Reshaping a nanobody against an archaeal RNA phosphodiesterase

The target was an archaeal RNA 2',3'-cyclic phosphodiesterase.

Target sequence: MRLFIAVDVPEDICSYLLKIQSGLDPAVKKTGSFHMTLKFLGDAGEQTKDRVTESLEKIKAEQFELELSELGAFPGRDYIRVIWIGTKENPILMKLQKDIENALESFGFKKELDFHPHLTLARVQTKMDFPDIKIENKKFKVDRFILYQSILKPGGPEYIKLKEIRLWPAAHK

Starting nanobody, numbered sequentially like the target: DVQLQASGGGSVQAGGSLRLSCVASQNISIFFAIGWYRQVPGSQRERVALIFLKNTNYAGSVEGRFTISRDNAKNSIYLQMNNLKPEDSAVYYCRAQRFREYWGQGTQVTVSS

Modelled complex:
């Protein structure tokens, strides 16, 4: 089974992202759901999935707030294959991703050397110019991360939540 | 951190061939994009050839003459350049990206008419 770890976005952010998607070139292949991937695990068996779940459950990380930043492209604006929206720098998110890497180090998964928080909006198969769309300052709370299974289907990938890991309430000052 | 070491540049007459090599300090299978860019002094770097996942893209000016390839076992990215023209003269940079981009130090290609 193909596994990855991600955070979801709430419904009001999903509605905003759908609005942004509607402004893209009609030829793009829009994503059907939104999530921020923290780590790809790749193919794993049931025993590995169970051990991964146990390791993730031990992570102690605080809740945090993310703010949408700018529209971007992979591999770059000169050759667009993926259109995405980033988030403003968040040290708690970066630490959470690092804690996930450390918790899974013994499993032999490839390390994410260059974590770049983003939400994928569309995949591009034809030449296009970078869209001129301004992103509003939208914020959302992150209170959990999810272990997902990805199943490739003819209509695109299907995602199954295998486990939700809740984050701890943020320390107040 | 990822380090890229480019080599294989040099001087050649028009119509000649060169093969550029780029060795990565890490397993290149982790990258979503690998490629070659070139820069003439006073200009911005331009894409020459790029592999993104399963898709390969070439600049129109080099299509049919240049071939990008990879050898995962050697952590290496190659650019075979055939039928070289004076306008291909530039510093060539290899690039690797999972999310952030990493660049080689560059290798000079000079094509004389």
């Amino acid at each position: 089974m193909r596994l990855f770890i991600a955070v979801d976005v709430p419904e009001d952010i999903c509605s905003y992202l759908l609005k942004i998607q509607s402004g893209l070139d009609p030829a793009v292949k829009k994503t059907g759901s939104f999530h921020m991937t923290l780590k790809f695990l790749g193919d794993a068996g049931e025993q590995t999935k169970d051990r991964v779940t146990e390791s993730l459950e031990k992570i102690k990380a605080e809740q945090f707030e993310l703010e949408l930043s700018e529209l971007g492209a992979f591999p770059g604006r000169d050759y667009i294959r993926v259109i995405w929206i980033g988030t403003k720098e968040n040290p708690i998110l970066m630490k959470l991703q690092k804690d996930i890497e450390n918790a899974l180090e013994s499993f032999g998964f490839k390390k994410e050397l260059d974590f770049h928080p983003h939400l994928t909006l569309a995949r591009v198969q034809t030449k296009m110019d970078f869209p001129d769309i301004k992103i509003e300052n939208k914020k959302f709370k992150v209170d959990r991360f999810i272990l997902y299974q990805s199943i490739l289907k003819p209509g695109g990938p299907e995602y199954i939540k295998l486990k939700e890991i809740r984050l701890w309430p943020a320390a107040h000052k | 951190d990822v380090q890229l070491q480019a080599s294989g540049g040099g001087s050649v007459q028009a119509g000649g061939s060169l093969r550029l090599s780029c060795v990565a300090s890490q397993n290149i299978s982790i990258f979503f994009a690998i490629g070659w860019y070139r820069q003439v002094p006073g200009s911005q770097r331009e894409r020459v050839a790029l592999i993104f996942l399963k898709n390969t893209n070439y600049a129109g000016s080099v299509e049919g003459r240049f071939t990008i390839s990879r050898d995962n076992a050697k952590n290496s990215i190659y650019l075979q350049m055939n039928n070289l023209k004076p306008e291909d003269s530039a510093v060539y940079y290899c690039r690797a990206q999972r999310f952030r981009e990493y660049w080689g130090q560059g290798t000079q290609v000079t094509v004389s008419s």

All structures were computed, and every change in binding reflects how a model rated the predicted interface, not a measurement.

The first candidate made two substitutions in the nanobody's CDR3, Q97F and R98E. Q97 had hydrogen-bonded to the backbone of target P75, and R98 had formed a salt bridge with target E112. The pair was predicted to weaken binding sharply, and no reliable pose emerged. Phenylalanine's side chain cannot hydrogen-bond, and a glutamate might repel E112, so either could have been responsible.

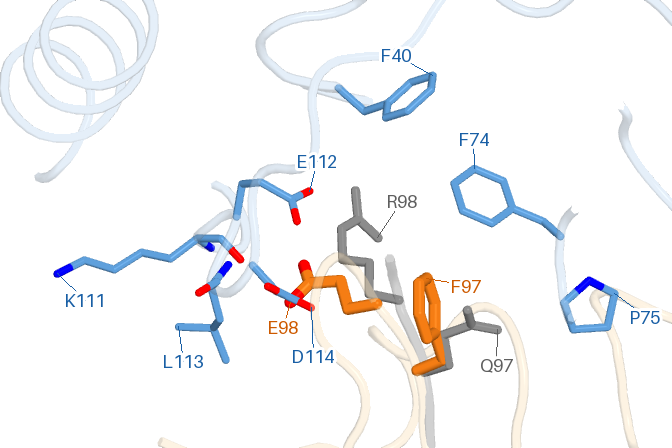
Q97F and R98E, overlaid on the earlier pose near target P75 and E112, with old side chains gray, new ones orange and target residues blue. In every panel, a dashed line is a polar contact in that particular model; some don't hold up in repeat predictions, and the text doesn't count them.

Next came L50V and F52V in CDR2, with R98K. L50 had rested on target P75 and Y79, F52 on F74, P75, R81 and V82, and R98 on E112. This candidate fell far short of the starting design in silico and could not be placed with confidence. Two small valines may have left that largely hydrophobic surface poorly covered.

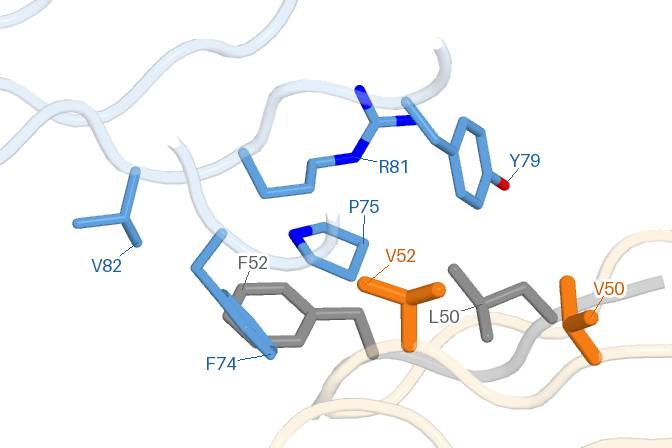
F52V and L50V beside target F74, P75, Y79 and R81.

N55E was then paired with F99P. In CDR2, N55 had only grazed target Y79, while F99 in CDR3 lay against F74, H116 and H118. The candidate outperformed the start in silico and became the working design. E55 hydrogen-bonded to Y79 and formed a salt bridge with R81, and P99 kept the contacts with F74 and H116. Elsewhere, binder F32 reached F74 and R98 reached L113, while F52 lost V82. The new charge pair plausibly helped, and proline may have stiffened the loop, but their shares could not be separated.

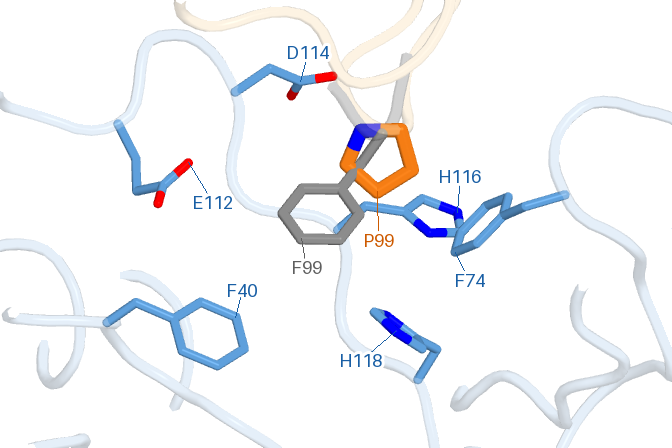
F99P among target F74, H116 and H118.

Another candidate combined F32L, F52Y and Y102G. F32 in CDR1 had touched target F74, F52 had covered F74, P75 and R81, and Y102 in CDR3 had just brushed D114. The model predicted weaker binding and found no dependable pose. Losing two aromatic rings could have loosened the packing, or the added hydroxyl at 52 could have fitted poorly.

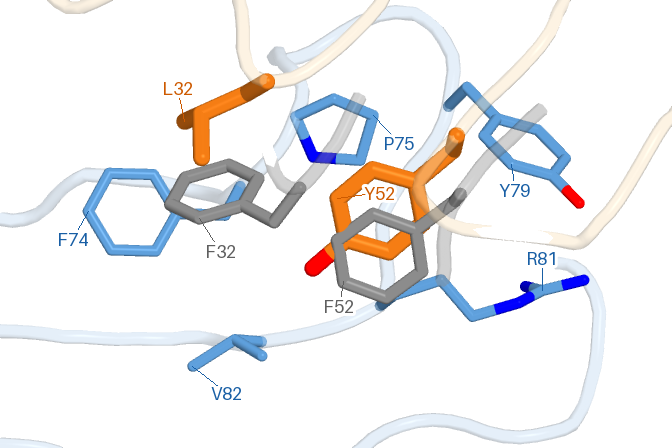
F52Y and F32L near target F74, P75 and R81.

N57D and R98K followed. N57 in CDR2 had leaned on target Y79, while R98 bonded to the K111 backbone, paired with E112 and lay against L113. The candidate underperformed the working design in silico. D57 still met Y79, and K98 retained K111 and E112 but lost L113, while binder Y102 settled against D114. Lysine preserved the charge, so arginine's broad, flat tip may have mattered too.

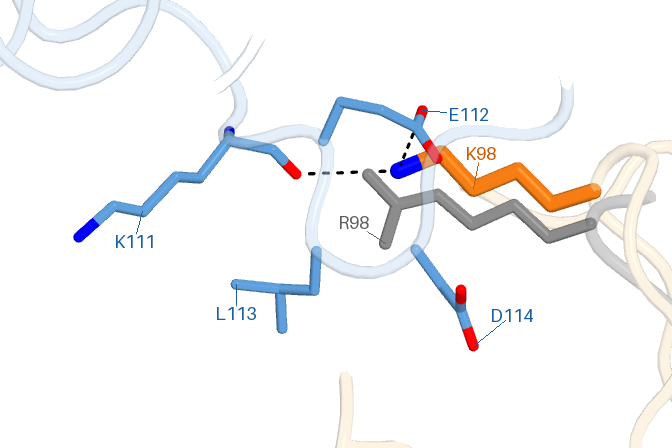
R98K beside target K111, E112 and L113.

The next set was I30F, N57Y and R95L. I30 in CDR1 had skimmed target K110 and L113, N57 had touched Y79, and R95 in CDR3 had hydrogen-bonded to the P75 backbone. Predicted binding weakened greatly, with no trustworthy pose. Leucine could not supply R95's bond, although the two bulky new rings were also suspects.

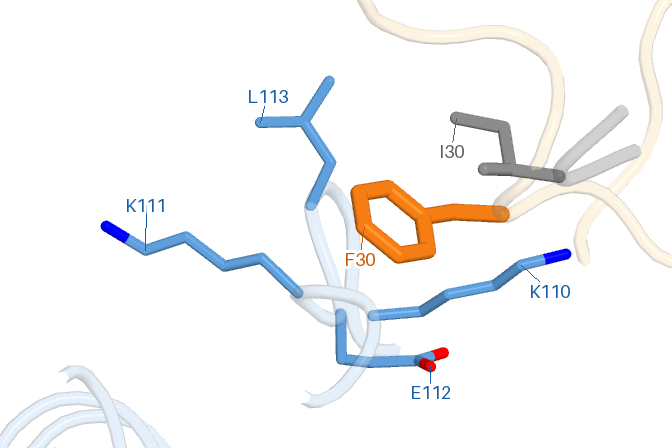
I30F near target K110 and L113.

F32L returned alongside R98G and R100K. F32 had contacted target F74, R98 had spanned K111 through L113, and R100 in CDR3 had rested on D114. This combination underperformed badly in silico and left the pose uncertain. Glycine removed all of R98's side-chain contacts and may also have made the loop too flexible.

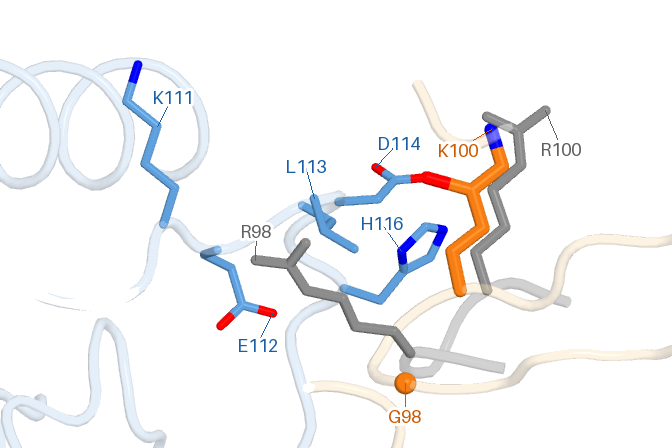
R98G and R100K along target K111 through D114.

F31M was then added to the N57D and R98K pair. F31 in CDR1 had no consistent partner, N57 sat on target Y79, and R98 held K111, E112 and L113. The substitutions were predicted to weaken binding. M31 found no steady contact, D57 stayed on Y79, and K98 kept only the E112 salt bridge. Again, lysine appeared to be an incomplete stand-in for arginine.

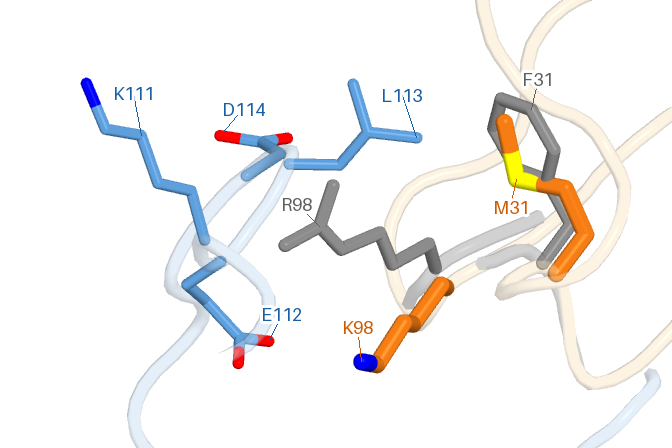
R98K and F31M, shown with target K111, E112 and L113.

Another candidate carried I30R, K54E and N57D. I30 had been at the fringe of target K110 and L113, K54 in CDR2 had no stable contact, and N57 lay on Y79. Together they were predicted to strengthen binding, and all three joined the working design. R30 lay along K110 and L113 and hydrogen-bonded to the K111 backbone, probably thanks to its longer reach. E54 had no steady partner, D57 remained on Y79, and binder P99 and Y102 both gained contact with D114. Since N57D was acceptable here, R98K looked the likelier culprit in the two candidates that had paired them.

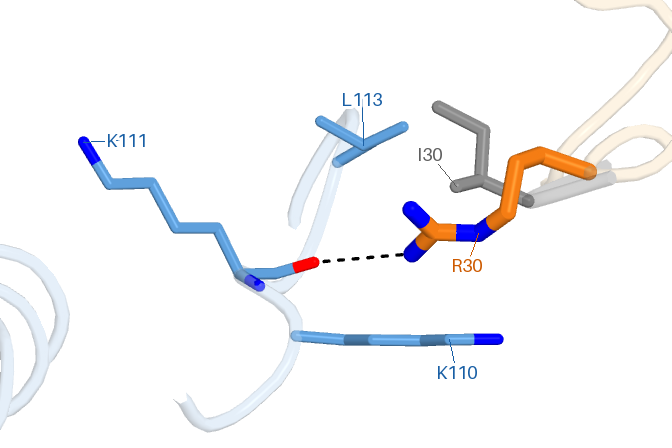
I30R beside target K110, K111 and L113.

R98T and P99M changed neighboring CDR3 positions. R98 now touched target L113 and formed its salt bridge with D114, while P99 met F74, D114 and H116. In silico, the candidate underperformed by a wide margin. T98 still touched L113 and D114 but made no salt bridge. M99 traded D114 for H118, and binder F31 reached L113. The new packing apparently could not make up for the missing charge, the loss of proline's rigidity, or both.

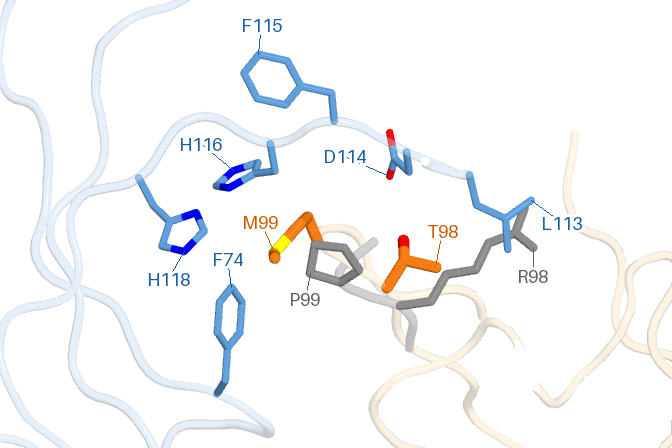
P99M and R98T near target F74, L113, D114 and H116.

Then came F52V, R98Y and R100Y. F52 had sat against target P75 and R81, and both arginines had contacted D114, R98 through a salt bridge. Binding was predicted to be much weaker, and the model settled on no convincing pose. Removing two positive charges beside an aspartate probably hurt, as might shrinking F52.

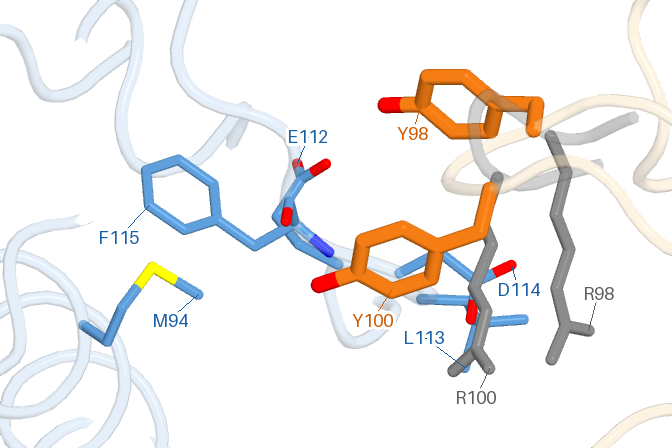
R98Y and R100Y, overlaid on the earlier pose near target E112, L113 and D114.

I28L and F31G in CDR1 were combined with L53K in CDR2. None of the three old residues had steadily touched the target. This candidate outperformed the working design in silico and replaced it. The pose shifted, leaving L28 just brushing target L113, G31 grazing P75, and K53 without a stable partner. Binder F32 moved from F74 to L113, A33 met P75 and F52 gained Y79, while R30 lost K111 and L113. The new side chains' own contacts explained little. Removing F31's ring may have let the nanobody reseat itself.

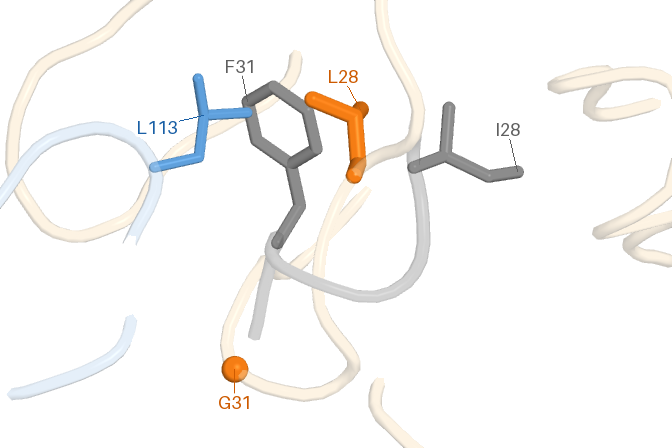
I28L and F31G near target L113, with the old binder overlaid on the new pose.

R95H and R98W came next. In the shifted pose, R95 formed a salt bridge with target D78, and R98 paired with E112 while lying on F74. The candidate was predicted to weaken binding substantially. H95 had no steady contact, and W98 lay on F74 and P75 without a salt bridge. The nanobody's framework also lost Y37's hydrogen bond and R47's salt bridge to D78, suggesting that the polar network around that aspartate worked as a unit.

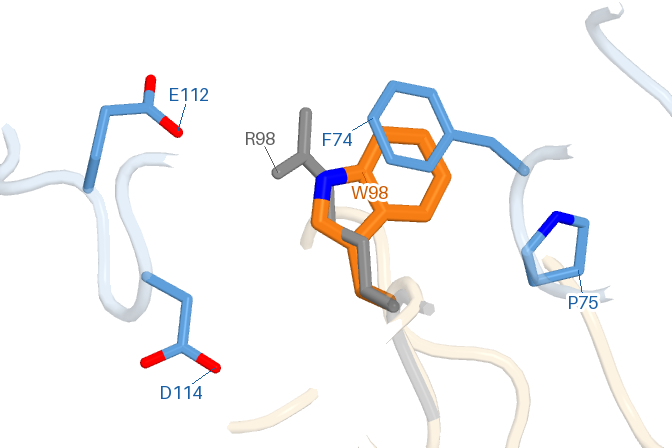
R98W near target F74, P75 and E112.

Another CDR3 combination was R95S, R98Y and P99S. The arginines had paired with target D78 and E112, and P99 had nestled against F74, W84 and H116. It underperformed heavily in silico, yielding no credible pose. The likely costs were two salt bridges and proline's fit against the aromatic rings.

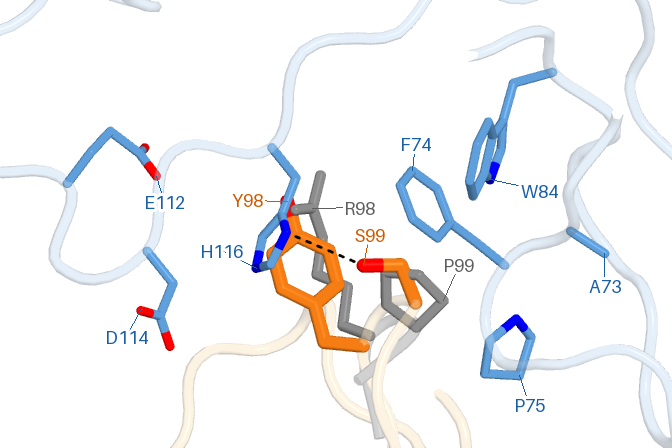
R98Y and P99S near target F74, W84, E112 and H116.

Q26N, D57A and Q97Y touched all three CDRs. Q26 had rested on target L113, D57 on Y79, and Q97 on P75 and G76. The model predicted weaker binding than for the working design. N26 kept L113, and Y97 held its predecessor's contacts while adding a hydrogen bond to D78. However, A57 lost Y79, and binder F32 moved from L113 to D114. The lost packing may have outweighed the extra bond.

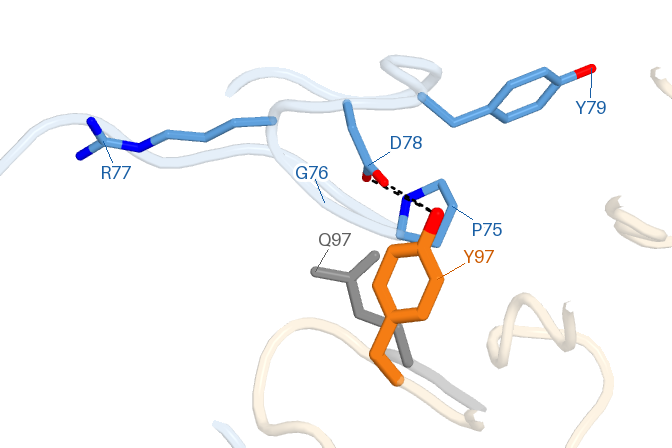
Q97Y beside target P75, G76 and D78.

L50Y and F52Y were tried with R98E. L50 had touched target Y79, F52 had covered P75, Y79 and R81, and R98 had engaged F74 and E112. This candidate greatly underperformed in silico. Both tyrosines kept the old contacts, though binder D57 lost Y79. E98 only skimmed F74, P75 and D114, making charge reversal near acidic E112 and D114 the most plausible cause.

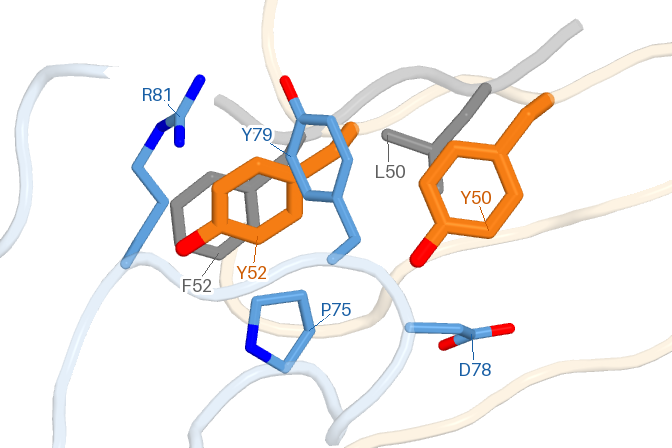
F52Y and L50Y against target P75, Y79 and R81.

The best design overall carried I28L, I30R, F31G, L53K, K54E, N55E, N57D and F99P. It far outperformed the start in silico, and its interface was predicted with confidence.

Final sequence: DVQLQASGGGSVQAGGSLRLSCVASQNLSRGFAIGWYRQVPGSQRERVALIFKEETDYAGSVEGRFTISRDNAKNSIYLQMNNLKPEDSAVYYCRAQRPREYWGQGTQVTVSS

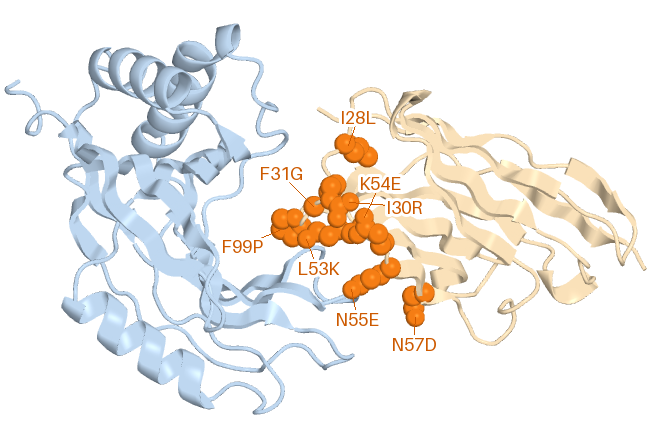
The final complex, with the target pale blue, the binder pale orange and side chains that differ from the start as orange spheres.

For this target, the predictions favored matching charges around a hydrophobic center. Target D78 was held by the nanobody's Y37, R47 and R95. Binder position 98 favored arginine, which paired with E112 or D114 depending on the pose, and glutamate at 55 suited target R81 and Y79. Binder Y102 added a hydrogen bond to D114.

Between these anchors, the predictions favored close packing. Binder L50, F52 and D57 covered target Y79, with F52, A33 and Q97 on P75. Proline at 99 fitted against F74, W84 and H116, while Q26 and F32 met L113, with a glycine next door at 31.

The changes to avoid, on these predictions, were replacing R95 or R98, even with lysine at 98, and swapping F52 for valine or tyrosine. Every candidate that did so underperformed, although substitutions always came in groups, so the preference at any one position remained an inference.